# Nanobody replacements at the surface of a GIY-YIG nuclease family protein

The target is a GIY-YIG nuclease family protein from the Bacteroidota/Chlorobiota group: MDVQYYTYILKSTKDGKYYYGHSKDLTKRLKEHNAGKVRSTKGRRPFVILYSETFTSKSEAYKREIYFKSIEGYNYLRENRII

The starting nanobody is: EVQLVESGGGVVQPGGSLRLSCAASGFTIGDYILYWYRQAAGIERELIASIDLEGYIVYVKSVKGRFTISRDNSENTMYLQMNSLRAEDTGLYYCAKARVRRVGGRTIDNQSPAYWGQGTLVTVSS

Structure prediction before any mutation:
Amino acid sequence: MDVQYYTYILKSTKDGKYYYGHSKDLTKRLKEHNAGKVRSTKGRRPFVILYSETFTSKSEAYKREIYFKSIEGYNYLRENRII
Amino acid sequence: EVQLVESGGGVVQPGGSLRLSCAASGFTIGDYILYWYRQAAGIERELIASIDLEGYIVYVKSVKGRFTISRDNSENTMYLQMNSLRAEDTGLYYCAKARVRRVGGRTIDNQSPAYWGQGTLVTVSS
């Protein structure tokens, strides 16, 4: 079986702003955020999935998350109307 | 061709109920994350609910407990049951399909994320 990792963008329905992360199981991770199990997002719940990309490597998914958090990544996401 | 057609809007009194439908064609509704948005006059479209591939549902605070999203894969249709309607729920309601494919598949195509229907009007007035 192929192992998949996700780089994802969530949108907070409370503040309209975004959260970037990576995970092996996107739906499970979203449930964890919305159940208040993630300290950094607990006060911004609930979230919806806005966007994801898949990779076969955790390192690639992590690098993509870091990219999305950079100025260059922000411009890319805006120019492509992802956010 | 991908199409989304909203229906079921109308005029209701405060406290009333409506059931909206989002009939989809050109794709299998269960393979994508789907959304309900609404837009009041002079305001940007507002996300109100989503349902993912596994059936996990999220509501914004303003509608939670009053609105229920569901889908019927055999009819290729998503629904929004709207109860305890209030004047502030007045607006044009849209369903939308995400650009994100199924969890576990390829994630991006270069198409606009805006596979939107034409909207169905909900008016809540006394």
């Amino acid at each position: 079986m192929d192992v998949q990792y996700y780089t994802y963008i969530l949108k907070s329905t409370k503040d309209g702003k975004y959260y970037y992360g990576h995970s092996k199981d996107l739906t499970k991770r979203l449930k964890e955020h919305n159940a208040g199990k993630v300290r950094s997002t607990k006060g911004r719940r609930p979230f919806v999935i806005l966007y994801s990309e898949t990779f076969t490597s955790k390192s690639e998914a992590y690098k993509r998350e870091i990219y999305f958090k950079s100025i260059e990544g922000y411009n890319y996401l805006r120019e492509n109307r992802i956010i | 061709e991908v199409q989304l057609v909203e229906s079921g809007g109308g005029v209701v009194q405060p406290g009333g109920s409506l059931r909206l439908s989002c009939a989809a064609s050109g794709f299998t509704i269960g393979d994508y994350i789907l959304y309900w948005y609404r837009q009041a006059a002079g305001i940007e479209r507002e996300l109100i609910a989503s349902i993912d591939l596994e059936g996990y549902i999220v509501y914004v605070k303003s509608v939670k407990g009053r609105f229920t999203i569901s889908r019927d894969n055999s009819e290729n249709t998503m629904y929004l049951q709207m109860n305890s309607l209030r004047a502030e729920d007045t607006g044009l309601y849209y369903c939308a399909k995400a650009r994100v494919r199924r969890v576990g598949g390829r994630t991006i195509d270069n198409q606009s994320p805006a596979y939107w229907g034409q909207g169905t009007l909900v008016t809540v007035s006394s």

The site includes a target helix bearing Thr27, Leu30, Lys31 and Asn34, and a strand running from Phe47 to Phe55. The nanobody's CDR2 loop meets the helix and the beginning of the strand, while its CDR3 loop rests Ile108 against target Tyr51 and Glu53.

Numbering is sequential along each chain, and residues belong to the binder unless marked as the target's. All structures and outcomes are computed, and none has been tested by experiment. Each candidate is compared with its parent, the best design so far.

## Glutamine 111 to alanine

With alanine at CDR3 position 111, the candidate comes out far ahead in the prediction and becomes the parent. Gln111 has no consistent partner, whereas Ala111 lies against target Leu50 and forms a main-chain hydrogen bond with it. Binder Ser112 also gains contact with target Ile82. The shorter side chain probably lets the loop settle against the strand.

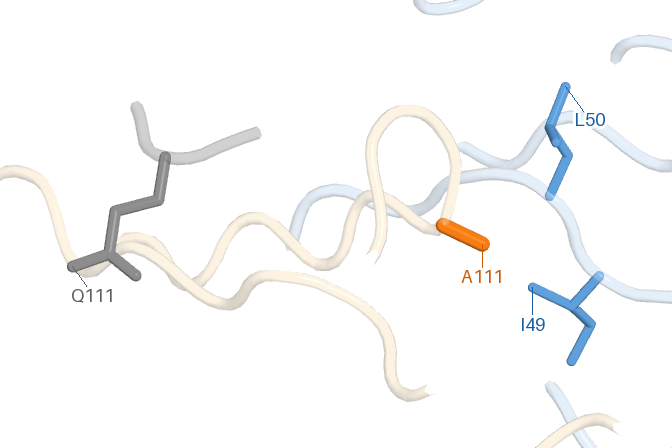
Glutamine 111 to alanine near target Ile49 and Leu50, with the old binder laid onto the new pose, the old side chain gray, the new one orange and target residues blue. Throughout, dashed lines are the polar contacts of just the one model drawn; the text goes by what most predictions agree on, which may be fewer bonds.

## Aspartate 52 to glutamine and arginine 101 to threonine

The calculation favors Gln52 with Thr101, and both are carried forward. In CDR2, Asp52 hydrogen-bonds to target Thr27; the longer, neutral glutamine instead touches target Leu30 and Val48 and bonds to the backbone of target Ile49. Binder Ile33, Tyr35 and Thr107 lose strand contacts. Position 111's fellow CDR3 site, 101, has no lasting contact either way, so glutamine is the likelier contributor, though it is not isolated.

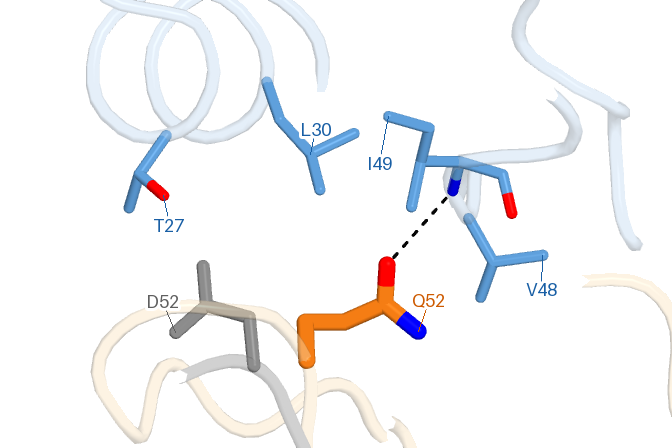
Aspartate 52 to glutamine among target Thr27, Leu30, Val48 and Ile49.

## Glutamate 54 to histidine and aspartate 109 to threonine

His54 with Thr109 is about level by the score, so the parent stays. In CDR2, histidine removes a negative charge near target Asp25 and hydrogen-bonds to target Thr27. In CDR3, Thr109 turns a glancing contact into a main-chain bond with target Ser52. Binder Ile33, Leu53 and Thr107 gain strand contacts too. These apparent gains leave the tie unexplained.

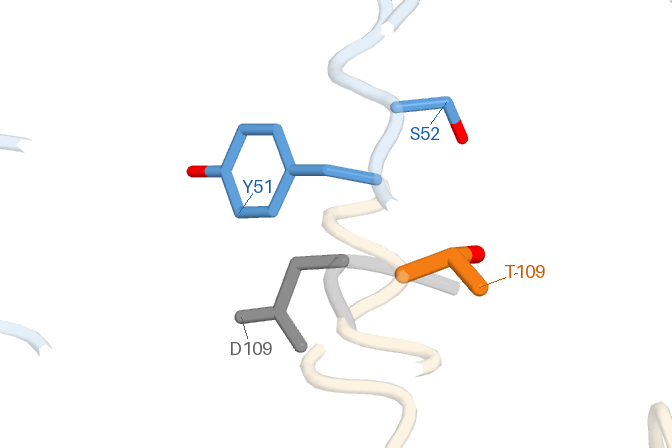
Aspartate 109 to threonine beside target Tyr51 and Ser52.

## Aspartate 109 to threonine and serine 112 to aspartate

Carrying Thr109 and Asp112, this candidate is more likely to bind, by the model, and becomes the parent. Thr109 again pairs with the backbone of target Ser52, and binder Ile33, Tyr35 and Leu53 engage target Ile49. Position 112 goes from grazing target Leu50 to grazing target Arg81, whose positive charge may suit aspartate. Neither replacement can be credited alone.

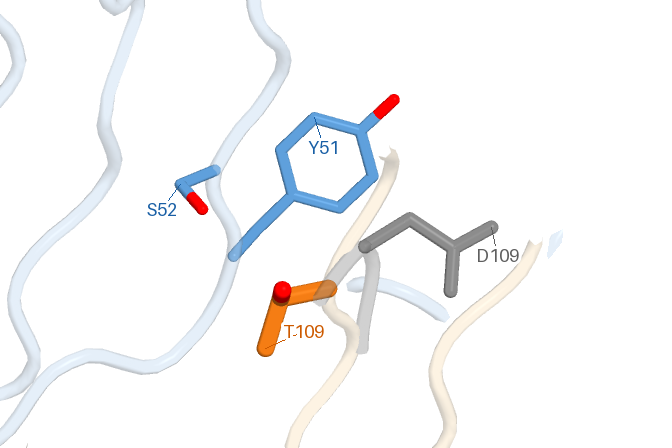
Aspartate 109 to threonine, with target Tyr51 and Ser52.

## Leucine 53 to glutamine and threonine 109 to glutamate

Gln53 with Glu109 is far inferior by the score. In CDR2, Leu53 makes a hydrophobic contact with target Ile49, while polar glutamine only brushes target Thr27. Glu109 gives up the main-chain bond to target Ser52. Both loops lose some hold on the strand, and either loss could matter.

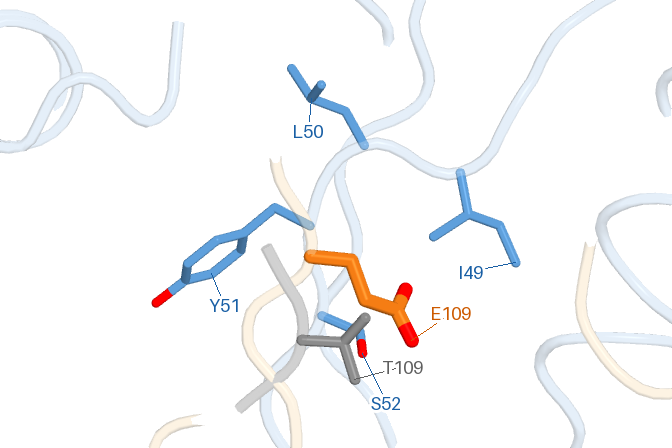
Threonine 109 to glutamate along target Ile49, Leu50, Tyr51 and Ser52.

## Tyrosine 59 to tryptophan and threonine 109 to asparagine

The calculation strongly disfavors Trp59 with Asn109. CDR2 position 59 still skims target Pro46, and Asn109 retains the main-chain bond to target Ser52, so the contacts offer no explanation. One possibility is that asparagine suits an extended backbone less well than threonine does.

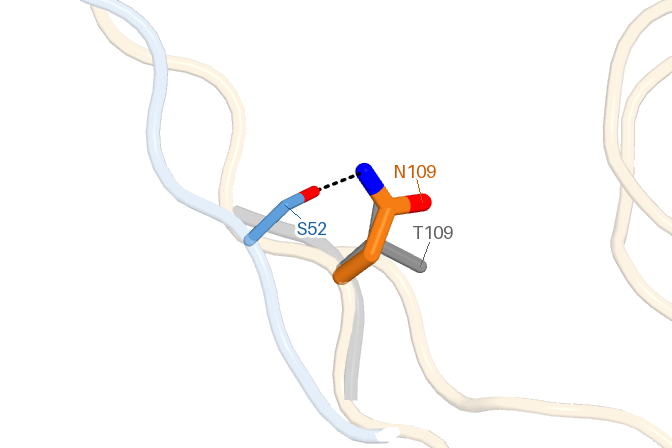
Threonine 109 to asparagine opposite target Ser52.

## Glutamine 52 to aspartate and threonine 109 to isoleucine

Combining Asp52 with Ile109 puts the candidate far behind in the prediction. Aspartate returns to target Thr27, giving up glutamine's contacts with target Leu30, Val48 and Ile49. Binder Leu53 also leaves target Ile49. Because Ile109 keeps the main-chain bond to target Ser52, suspicion falls mainly on position 52.

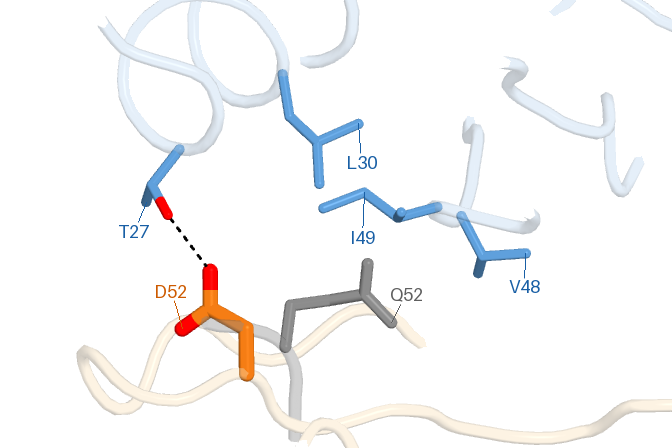
Glutamine 52 to aspartate among target Thr27, Leu30, Val48 and Ile49.

## Glutamate 54 to leucine and tyrosine 59 to leucine

Leucines at 54 and 59 make the nanobody less likely to bind, by the model. Leu54 stays against target Thr27 and removes the like charge near target Asp25, while Leu59 remains at the fringe of target Pro46. Nothing in these contacts accounts for the decline.

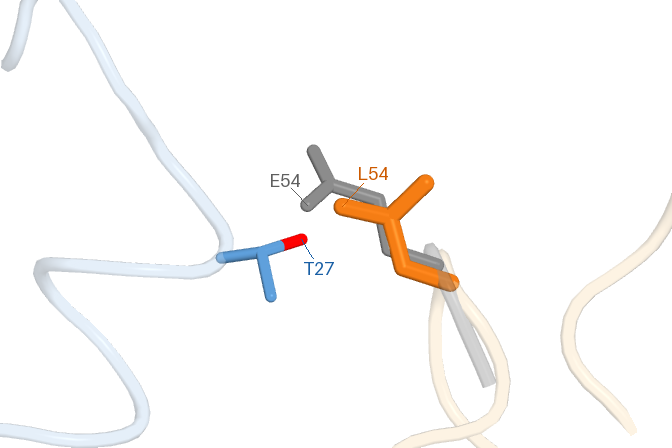
Glutamate 54 to leucine against target Thr27.

## Serine 50 to tryptophan and glycine 105 to histidine

The candidate with Trp50 and His105 is inferior by the score. In CDR2, Ser50 hardly reaches target Val48, whereas tryptophan lies against both target Val48 and Thr13. However, framework Leu47 loses target Val48, and CDR1 Tyr35 loses its bond to target Ile49, suggesting that the large ring displaces its neighbors. His105 in CDR3 makes only faint contacts, though replacing a flexible glycine may have its own cost.

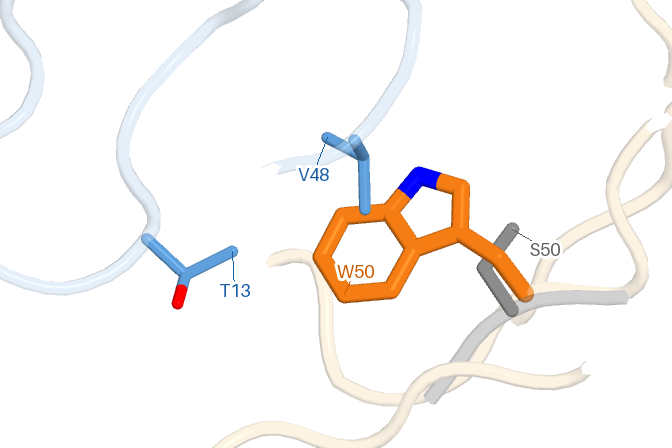
Serine 50 to tryptophan near target Thr13 and Val48.

## Threonine 109 to isoleucine and alanine 111 to leucine

Together, Ile109 and Leu111 come out behind in the prediction. Ile109 switches its main-chain bond from target Ser52 to target Leu50 and rests against target Ile49 and Leu50. Position 111, formerly paired there, is left without a stable partner. CDR3 appears to slip along the strand, perhaps because leucine fits poorly where alanine sits.

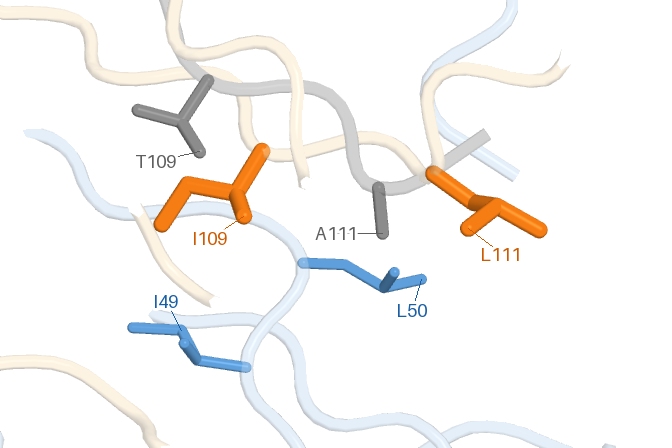
Threonine 109 to isoleucine and alanine 111 to leucine near target Ile49 and Leu50, with the old binder laid onto the new pose.

## Glutamine 52 to arginine and alanine 111 to valine

By the model, the nanobody with Arg52 and Val111 is much less likely to bind. Valine preserves alanine's contacts with target Leu50. Arginine trades glutamine's contacts for a hydrogen bond to target Thr27, which binder Glu54 now also bonds, and binder Ile33 and Leu53 leave target Ile49. Arginine thus behaves like aspartate, suggesting that neither charge suits the nonpolar patch at target Leu30 and Val48.

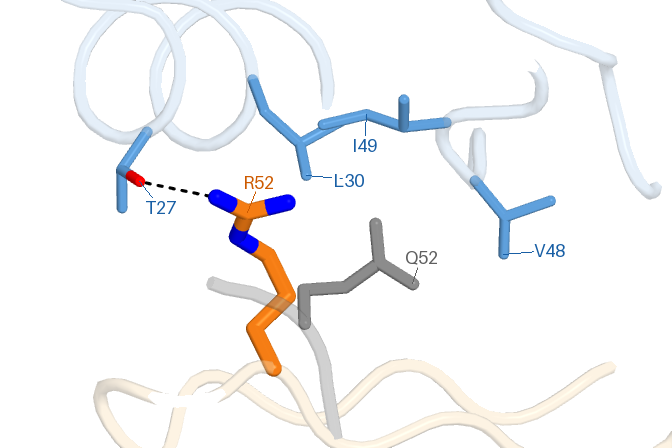
Glutamine 52 to arginine among target Thr27, Leu30, Val48 and Ile49.

## Threonine 107 to isoleucine

Isoleucine at CDR3 position 107 is neither favored nor disfavored by the calculation, and the parent is kept. The hydrogen bonds to target Thr54 persist, although binder Asn110 loses contact with target Tyr51. Position 107 bonds through its backbone, which probably explains the tolerance.

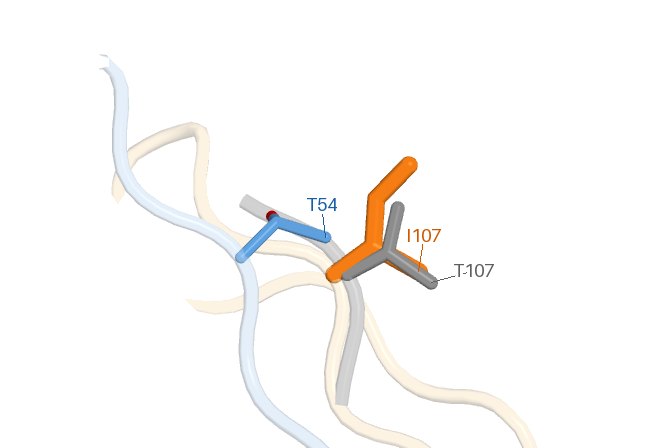
Threonine 107 to isoleucine opposite target Thr54.

## Valine 58 to glutamate and threonine 109 to arginine

Glu58 with Arg109 falls far behind in the prediction. In the parent, CDR2 Val58 sits against target Pro46 and Val48, and Thr109 pairs with target Ser52. The candidate cannot be placed reliably, so its contacts are unknown. A carboxylate facing valine's nonpolar partners is one plausible cause.

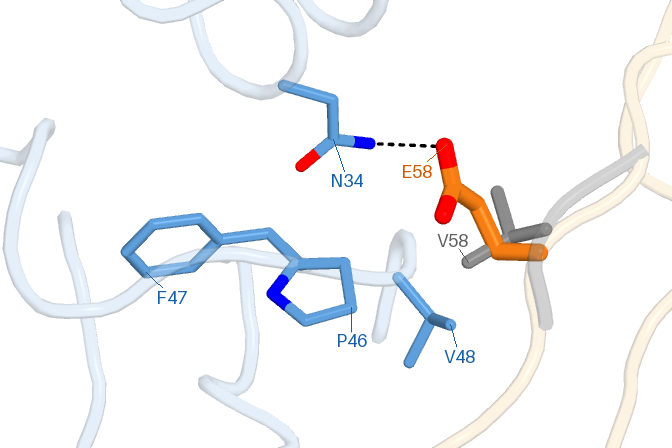
Valine 58 to glutamate, with target Asn34, Pro46, Phe47 and Val48.

## Valine 58 to methionine and alanine 111 to phenylalanine

Met58 and Phe111 together are heavily disfavored by the calculation. Methionine keeps contact with target Pro46 but loses target Val48, so hydrophobic character may be insufficient without valine's compact shape. Phe111 retains both kinds of contact with target Leu50, though its bulk could also contribute.

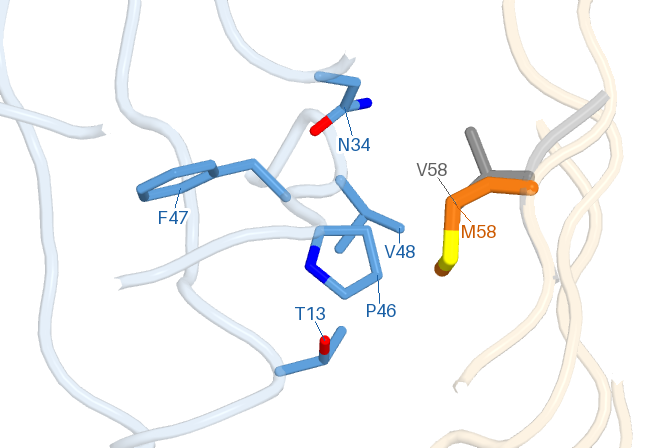
Valine 58 to methionine, with target Thr13, Asn34, Pro46, Phe47 and Val48.

## Tyrosine 56 to proline and arginine 106 to asparagine

By the score, Pro56 with Asn106 is greatly inferior. In the parent, CDR2 Tyr56 lies across target Leu30 and Lys31 and hydrogen-bonds to target Asn34. CDR3 Arg106 forms a salt bridge with target Glu53 and touches target Phe55. The candidate's pose is too uncertain to read, but it lacks both the aromatic ring and the charge, and proline may distort CDR2.

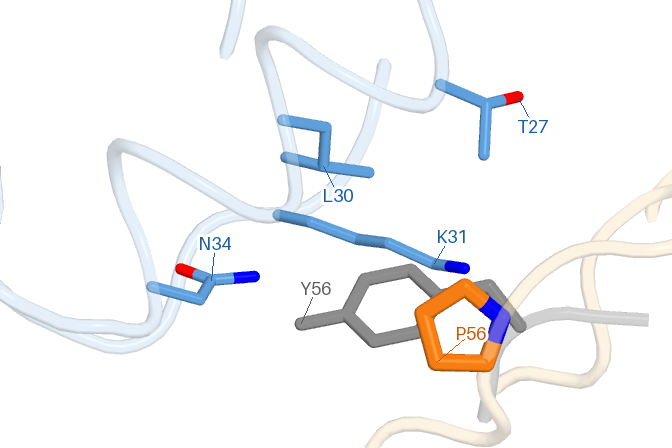
Tyrosine 56 to proline near target Thr27, Leu30, Lys31 and Asn34, with the candidate laid onto the parent's pose.

## Tyrosine 59 to tryptophan

On its own, Trp59 is disfavored by the calculation. Either ring scarcely meets target Pro46, but binder Tyr35 loses its bond to target Ile49, which suggests an indirect effect. The larger decline when Asn109 accompanies Trp59 implies that asparagine adds a penalty there.

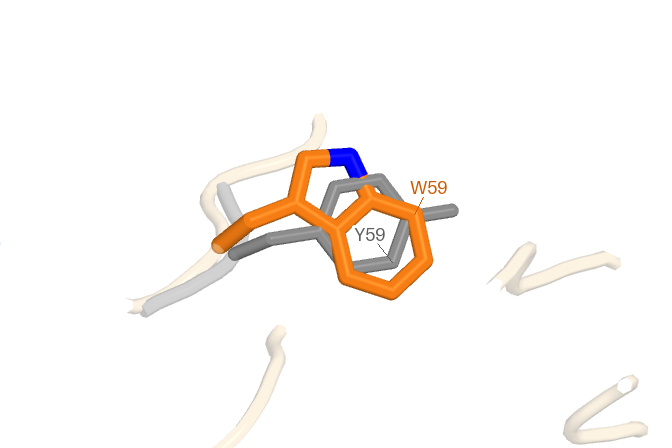
Tyrosine 59 to tryptophan, with no target residue close enough to draw.

## Arginine 106 to lysine

Lysine at 106 leaves the nanobody about as likely to bind, by the model, and is not adopted. It keeps neither arginine's salt bridge to target Glu53 nor its contact with target Phe55, but it also escapes the like charge of target Arg64. These effects may cancel, or may each be small.

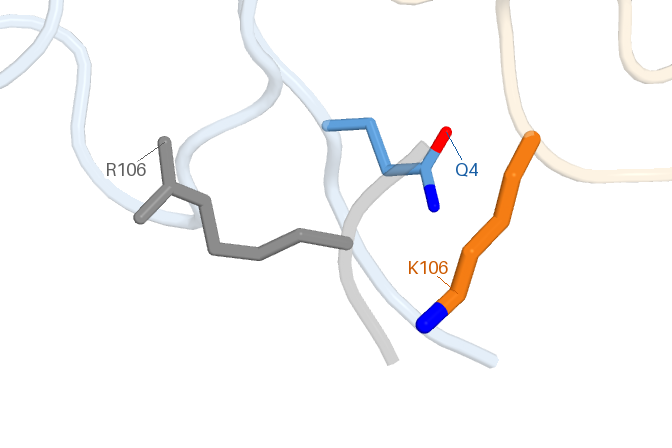
Arginine 106 to lysine, with target Gln4 drawn and the old binder laid onto the new pose.

## Tyrosine 56 to asparagine

Asn56 alone leaves the candidate far behind in the prediction. The short amide maintains none of tyrosine's contacts with target Leu30, Lys31 and Asn34. Binder Glu54 moves away from target Asp25 and forms a salt bridge with target Lys31, but this does not compensate. Tyrosine's broad ring and distal hydroxyl appear to anchor CDR2 on the helix.

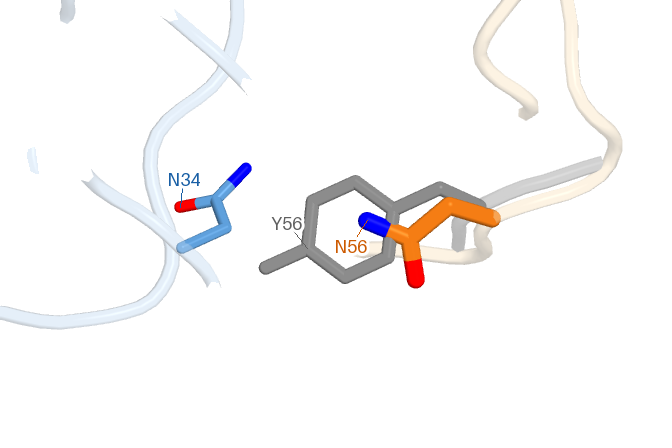
Tyrosine 56 to asparagine near target Asn34, with the old binder laid onto the new pose.

## Aspartate 112 to glutamine

Gln112 roughly ties by the score, so aspartate stays. Asp112 grazes target Arg81, and glutamine adds only similarly light contacts with target Leu50, Ile82 and Ile83. A negative charge seems unnecessary at this peripheral position.

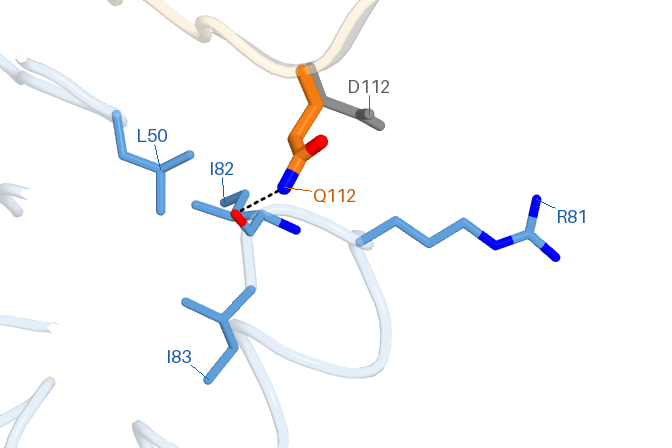
Aspartate 112 to glutamine near target Leu50, Arg81, Ile82 and Ile83.

## The resulting design

The best design combines aspartate 52 to glutamine, arginine 101 to threonine, aspartate 109 to threonine, glutamine 111 to alanine and serine 112 to aspartate. It comes out far ahead of the start in the prediction, with a confidently modelled interface.

Its sequence is: EVQLVESGGGVVQPGGSLRLSCAASGFTIGDYILYWYRQAAGIERELIASIQLEGYIVYVKSVKGRFTISRDNSENTMYLQMNSLRAEDTGLYYCAKARVTRVGGRTITNADPAYWGQGTLVTVSS

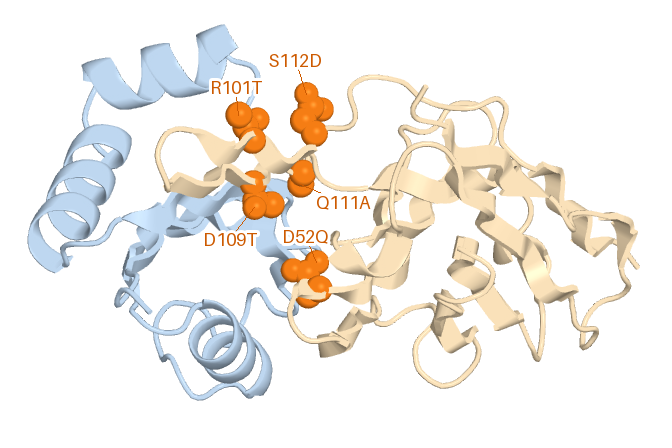
The whole final complex, with the target pale blue, the binder pale orange and side chains that differ from the start as orange spheres.

## What this target wants from a binder

The predictions favor a CDR3 that runs along the target strand, pairing the backbones of binder residues 107, 109 and 111 with target Thr54, Ser52 and Leu50. Small alanine is strongly preferred to glutamine at 111. Threonine is the best-supported residue at 109, although it is never changed alone. Between these positions, binder Ile108 and Asn110 rest on target Tyr51.

In CDR2, the predictions favor aromatic Tyr56 on the helix, neutral Gln52 reaching the backbone of target Ile49, nonpolar Leu53 against that same residue, and compact Val58 against target Pro46 and Val48. Binder Ile33, Tyr35 and Leu47 complete the cover over target Val48 and Ile49.

The calculation tolerates lysine at 106, isoleucine at 107 and glutamine at 112, but disfavors asparagine at 56 and tryptophan at 59. Paired replacements suggest, less firmly, avoiding charge at 52, 58 and 109 and added bulk at 50, 58 and 111.